The target was a bacterial protein containing the C-terminal domain of the RNA polymerase alpha subunit.

Target sequence: MEAKNTTSPFGKLGNPAQRALANAGITTLQQLSTFTEKEILKLHGMGKASLPILRSALEQVGLAFAG

Starting nanobody, numbered sequentially along the chain: EVQLVESGGGLVQAGGSLRLSCAASGFTVSSNFMTWYRQAPGKEREWVAAIDTDGGTRYADSVKGRFTISRDNSKNTVYLQMNSLKPEDTAVYYCNVQLEDIPPPEGLYWGQGTQVTVSS

Here is the predicted structure of the unmutated complex.
């Protein structure tokens, strides 16, 4: 069984958004917190609908988007 | 046991410099993505700087050009050199690591923080 559970640390993202983060090398919430929302929206495949999901995931562990 | 201990904070006049240290134990700093955050009174914690395993660095826009993150692998320690300090840099500074094999919140570790106060 994989070390990570059956859910992504980023919450329930669509496949394009998941791929966008993977292609950018973002695999943890800590890494995600070093990017602004604007920077994340520039990733190919990342839509605005993903921002609330990502913001919530960061907040649950005491983090936030940069800037 | 994972531990992060920040030090080097203090009171400094605007325009001055400080060097913060984050001494780590229980993991190797060069093998992990290391970050500095800060939290000012009444504000939310905000990301400041990061150093990746390959030595690549990133900085928040508010500190770019003034702060430098680095590490000394022989001391298992991460540093934050803070130059040209401004009153708005006043905050408690925290270092932080996310161990990738352990999902958050258990794999996300914080130090106790070190206070930086910049007087005008």

All structures and shifts in binding described here were computed, and none was checked by experiment.

The first round made two changes to the binder, Thr35→Ala and Arg58→Lys. Thr35, in CDR1, had hydrogen-bonded to the target's Gln30. Arg58, in CDR2, had hydrogen-bonded to the target's Thr34, rested against Phe35 and formed a salt bridge with Glu39. The pair was predicted to tighten the binder's hold, and this design became the current lead. Ala35 only grazed Gln30, while Lys58 kept the bonds to Thr34 but lost the other two partners. Binder Pro104 newly reached target Pro9. These contacts did not readily explain the gain, and neither change could be credited alone.

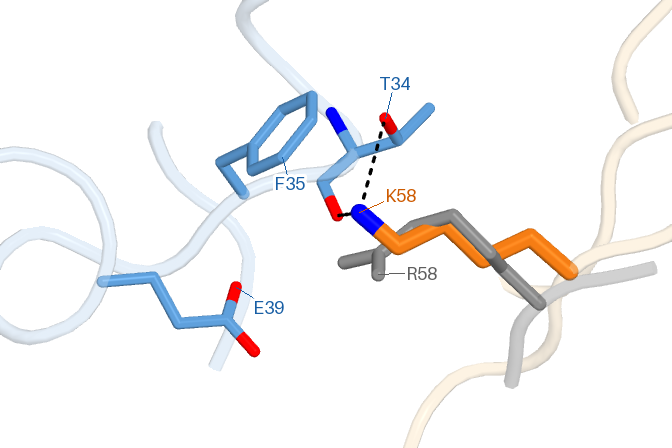
Arg58→Lys beside target Thr34, Phe35 and Glu39, with the old side chain gray, the new one orange and target residues blue. Only one of the repeated predictions is pictured each time, with dashes for its possible hydrogen bonds; only those that persist from model to model count as bonds in the text.

Round two combined Phe33→Trp in CDR1 with Ala50→Arg and Asp52→Thr in CDR2. Phe33 had lain against target Gln30, Gln31 and Thr34, Ala50 had just brushed Thr34, and Asp52 had no lasting contact. The modelled binder bound better, and all three changes were carried forward. Trp33 kept a backbone hydrogen bond to Gln30 and covered Gln31 and Phe35, Arg50 leaned on Thr34, and Thr52 stayed clear. Binder Lys58 now reached Phe35 and Glu39, and binder Glu100 bonded to target Thr27. The larger side chains at 33 and 50 may have filled the interface more completely.

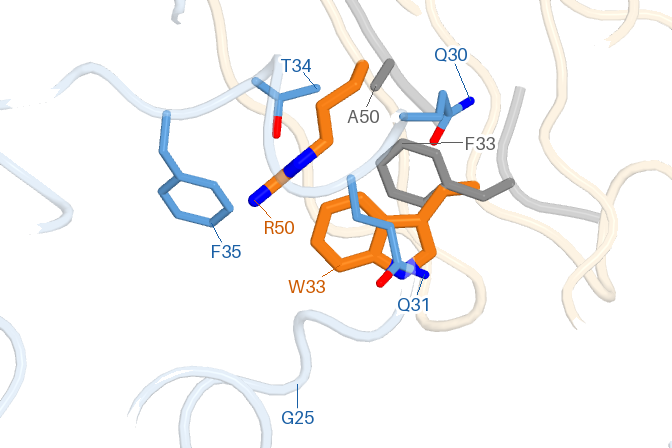
Phe33→Trp and Ala50→Arg near target Gln30, Gln31, Thr34 and Phe35.

Round three applied Trp33→Phe, Ala35→Thr and Arg50→Ala, replacing residues that touched the target's Gln31 and Phe35, Gln30 (lightly), and Thr34, respectively. The variant lost much of its predicted affinity. Thr35 regained its hydrogen bond to Gln30, but position 33 lost Phe35, Ala50 scarcely reached Thr34, and the bond from Glu100 to Thr27 disappeared. The restored bond apparently could not offset the losses.

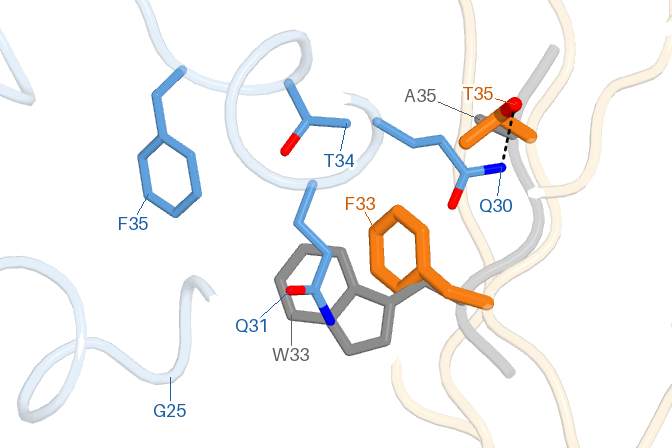
Trp33→Phe and Ala35→Thr near target Gln30, Gln31, Thr34 and Phe35.

Round four tested Asn96→Leu in CDR3, where the asparagine had made both backbone and side-chain hydrogen bonds with target Gln30. With this change, contact with the target was expected to weaken sharply. Leucine kept the backbone bond and pressed against Gln30, but its hydrocarbon side chain could not replace the other bond. The glutamine's amide was probably left short of a polar partner.

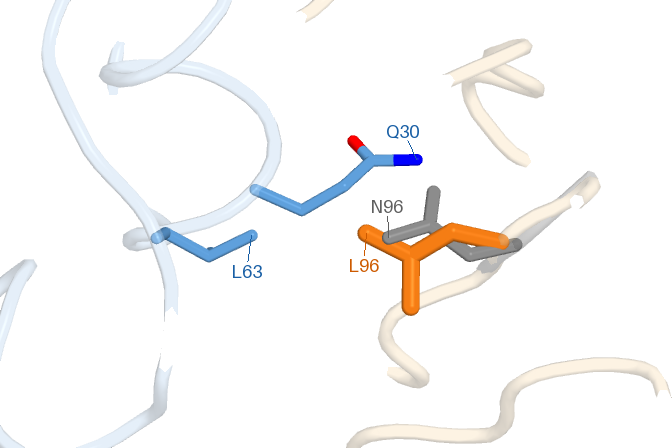
Asn96→Leu beside target Gln30 and Leu63.

Round five brought together Met34→Leu, Arg50→Tyr and Gln98→Thr. The binder's Met34 had grazed target Gln30, Arg50 had rested on Thr34, and Gln98, in CDR3, had lain against Thr28 and Gln30. The predicted hold was far looser than the current lead's. No reliable binding position emerged, so the loss could not be traced to any contact or single change.

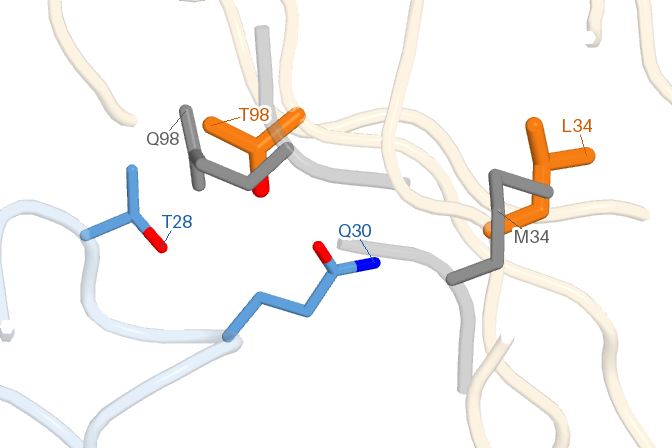
Gln98→Thr and Met34→Leu near target Thr28 and Gln30.

Round six made Lys58→Arg alone. The lysine had bonded to the backbone of target Thr34, touched Phe35 and paired with Glu39. The change made the binder bind far worse in the prediction. Arginine kept all three interactions, so the contacts offered no explanation, although its bulkier guanidinium group may have fitted less easily.

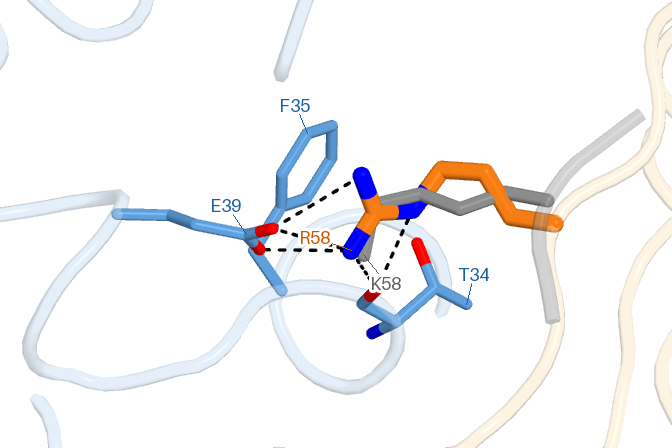
Lys58→Arg beside target Thr34, Phe35 and Glu39.

Round seven paired Trp33→Ile with Lys58→Arg. The tryptophan had covered target Gln31 and Phe35, and the lysine had engaged Thr34, Phe35 and Glu39. Computed affinity fell steeply. Ile33 no longer reached Phe35, Arg58 kept the lysine's partners, and binder Leu108 slipped off target Gln30 and Leu63. Since arginine had been costly by itself, the isoleucine's share was uncertain.

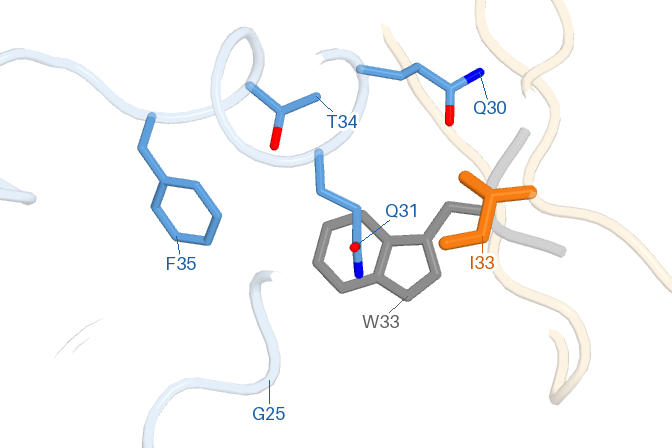
Trp33→Ile near target Gln30, Gln31, Thr34 and Phe35.

Round eight tried Gln98→Glu, at a residue that had lain against target Thr28 and Gln30. Contact with the target was predicted to strengthen, and the variant became the current lead. Glu98 stayed against Thr28 and added hydrogen bonds to the backbone of Leu29 and Gln30, while binder Pro104 met target Pro9. Leu29 and Gln30 begin a helix, where backbone NH groups lack partners, so a negatively charged carboxylate probably suited the site better than a neutral amide.

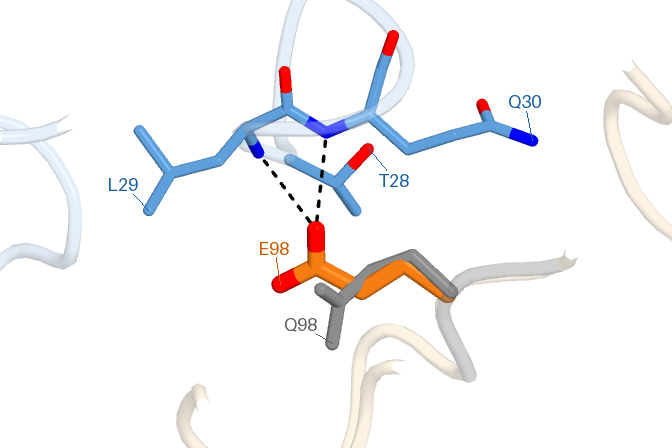
Gln98→Glu beside target Thr28, Leu29 and Gln30.

Round nine made Glu98→Leu, replacing the side chain bonded to the backbone of target Leu29 and Gln30. This left the modelled hold much looser. Leucine touched Thr28 and Gln30 but made neither bond, and binder Pro104 lost target Pro9 and Leu29. The site appeared to reward hydrogen-bond acceptors more than hydrophobic packing.

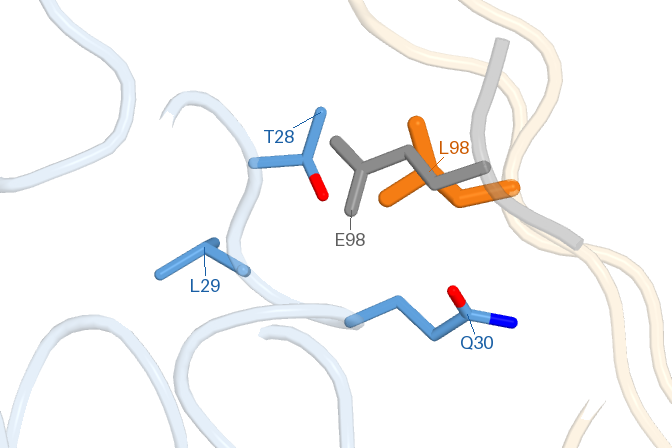
Glu98→Leu beside target Thr28, Leu29 and Gln30.

Round ten combined Trp33→Ile, Ala35→Thr and Lys58→Arg. On the target, Trp33 had covered Gln31 and Phe35, Ala35 had brushed Gln30, and Lys58 had engaged Thr34, Phe35 and Glu39. The resulting binder was computed to bind far worse. Ile33 lost Phe35, Thr35 touched Gln30 without bonding to it, and Arg58 kept the lysine's partners. As in round seven, binder Leu108 left Leu63, and the arginine could have accounted for much of the loss.

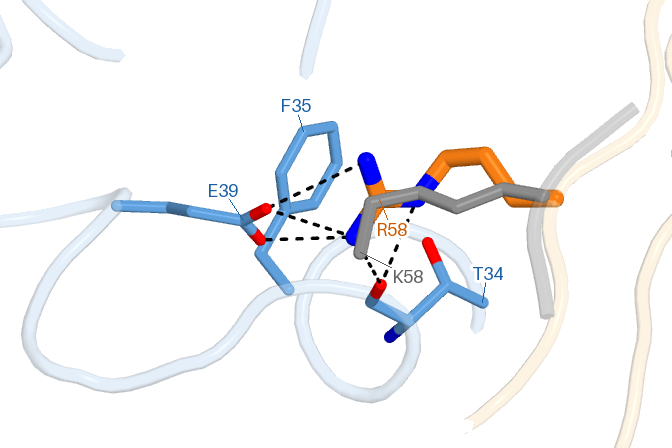
Lys58→Arg with target Thr34, Phe35 and Glu39.

Round eleven made Lys58→Leu and Glu100→His. Lys58 had contacted target Thr34, Phe35 and Glu39, while Glu100, in CDR3, had hydrogen-bonded to Thr27 and lain against Thr28. The variant suffered a large loss of predicted affinity. It could not be placed on the target with confidence, leaving the roles of the two changes unresolved.

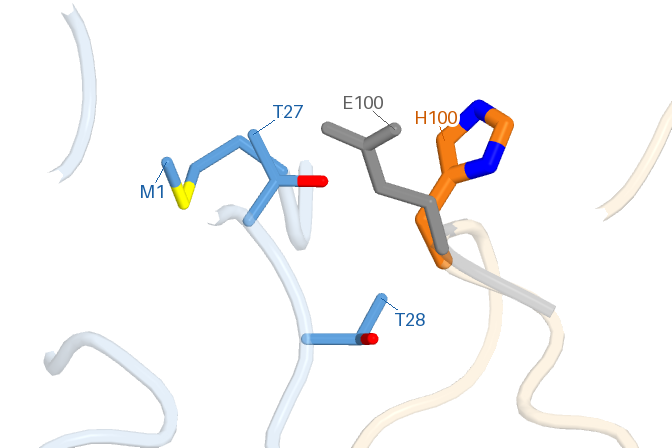
Glu100→His near target Met1, Thr27 and Thr28.

Round twelve joined Trp33→Leu, at the residue covering target Gln31 and Phe35, with Thr53→Ser, at a CDR2 residue with no persistent target contact. Binding was expected to weaken greatly. Leu33 touched Gln30 and Gln31 but fell short of Phe35, and Ser53 stayed out of contact. Loss of the broad indole ring was the likelier cause, though an indirect effect of the serine could not be excluded.

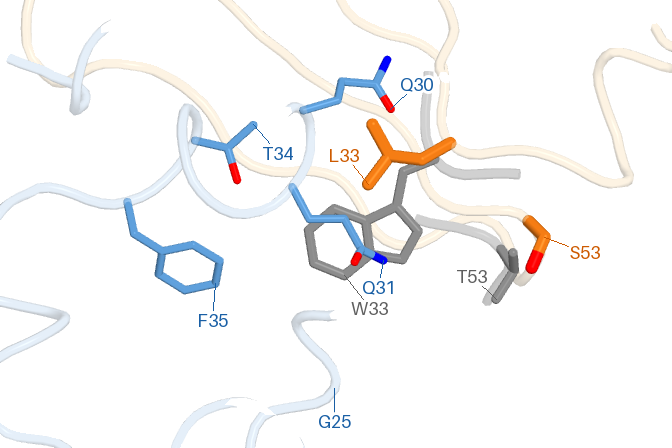
Trp33→Leu and Thr53→Ser with target Gln30, Gln31, Thr34 and Phe35.

Round thirteen tested Leu108→Phe in CDR3, where the leucine had nestled against target Val61 and Leu63. The predicted hold became far looser. Phenylalanine kept both partners and also pressed on Leu29 and Gln30. Touching more residues evidently did not ensure a better fit, and the rigid ring may have crowded this hydrophobic patch.

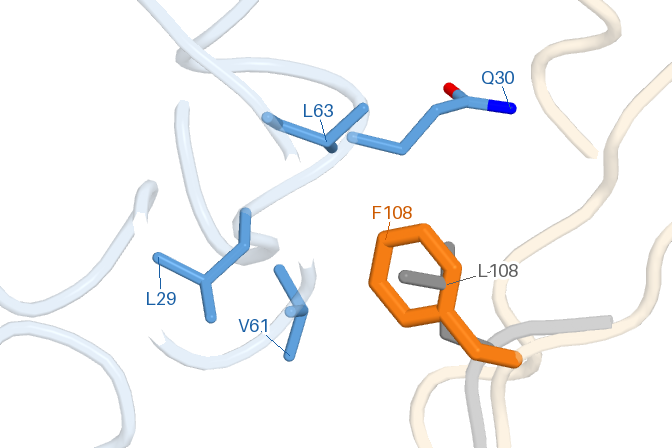
Leu108→Phe among target Leu29, Gln30, Val61 and Leu63.

Round fourteen combined Trp33→Ile with Glu100→Ala. Trp33 had covered target Gln31 and Phe35, and Glu100 had bonded to Thr27 and touched Thr28. The modelled binder bound worse, though the drop was moderate. Ile33 lost Phe35, while Ala100 lost Thr27 and only skimmed Thr28. Either loss could have contributed.

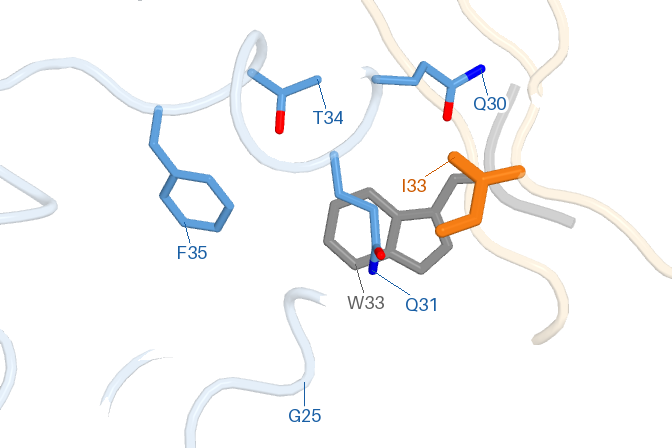
Trp33→Ile with target Gln30, Gln31, Thr34 and Phe35.

Round fifteen made Lys58→Ala, removing the side chain that engaged target Thr34, Phe35 and Glu39. The variant kept about the same predicted affinity, and the current lead was retained. Ala58 made no sustained contact, so the salt bridge seemed to contribute little overall, as is common for solvent-exposed charge pairs. This suggested that arginine had done harm through poor fit, since a small side chain was tolerated.

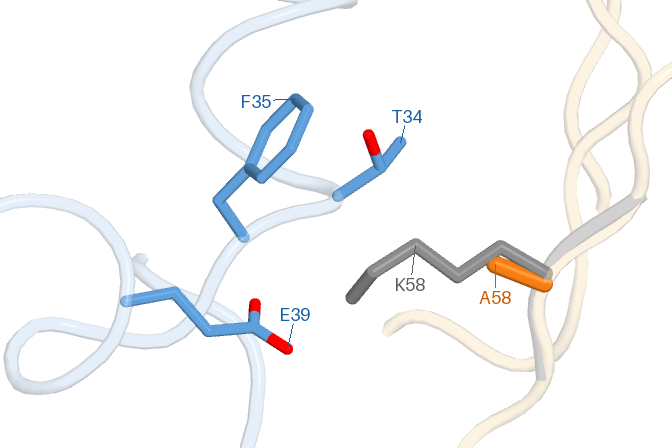
Lys58→Ala beside target Thr34, Phe35 and Glu39.

Round sixteen applied Trp33→Lys, Asn96→Tyr and Leu108→Tyr. On the target, Trp33 had covered Gln31 and Phe35, Asn96 had bonded to Gln30, and Leu108 had rested on Val61 and Leu63. Contact was predicted to weaken severely, and no dependable arrangement of the complex was found. Two new rings near Gln30 may have crowded the site, but the three effects could not be separated.

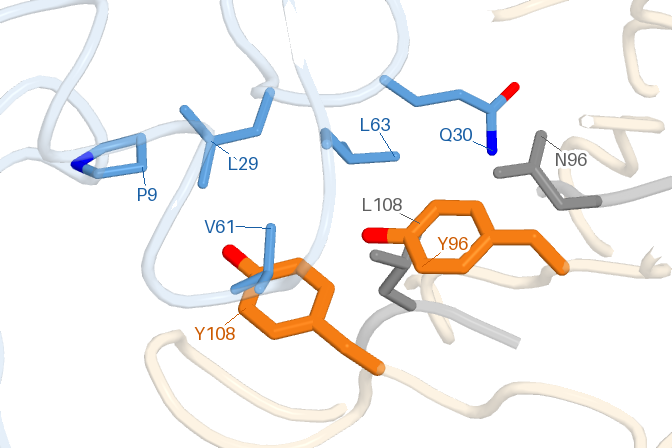
Leu108→Tyr and Asn96→Tyr near target Leu29, Gln30, Val61 and Leu63.

The best design was the one from round eight, carrying Phe33→Trp, Thr35→Ala, Ala50→Arg, Asp52→Thr, Arg58→Lys and Gln98→Glu. It was predicted to bind far better than the starting nanobody, with a confidently modelled interface.

Final sequence: EVQLVESGGGLVQAGGSLRLSCAASGFTVSSNWMAWYRQAPGKEREWVARITTDGGTKYADSVKGRFTISRDNSKNTVYLQMNSLKPEDTAVYYCNVELEDIPPPEGLYWGQGTQVTVSS

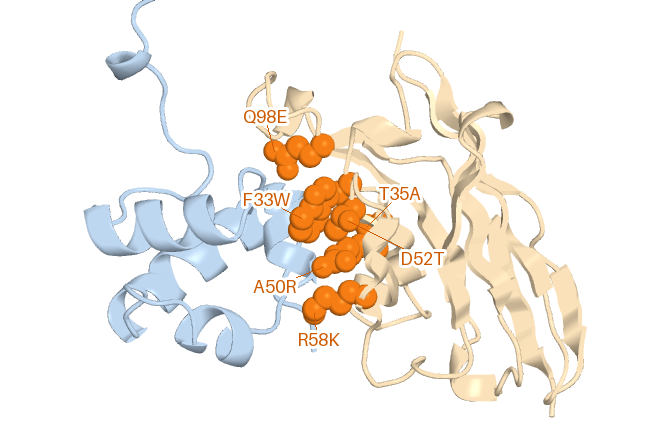
The whole final complex, with the target pale blue, the binder pale orange and side chains differing from the start as orange spheres.

The predictions favored precise polar pairing around the target's Gln30, with Asn at binder position 96 bonding to the glutamine and Glu at 98 accepting bonds from the backbone of Leu29 and Gln30. Around this center, they favored Leu at 108 against target Val61 and Leu63. Trp at 33 over Gln31 and Phe35, Ala at 35, Arg at 50 against Thr34 and Glu at 100 beside Thr27 were also favored, although these were only tested in combinations. The binder's framework residues Tyr37, Trp47 and Trp110 contacted target Ser33, Thr34, Leu63 and Ala66 but were never varied. Position 58 accepted Lys or Ala and did not appear to need its salt bridge. The clearest things to avoid were leucine at 96 or 98, phenylalanine at 108 and arginine at 58.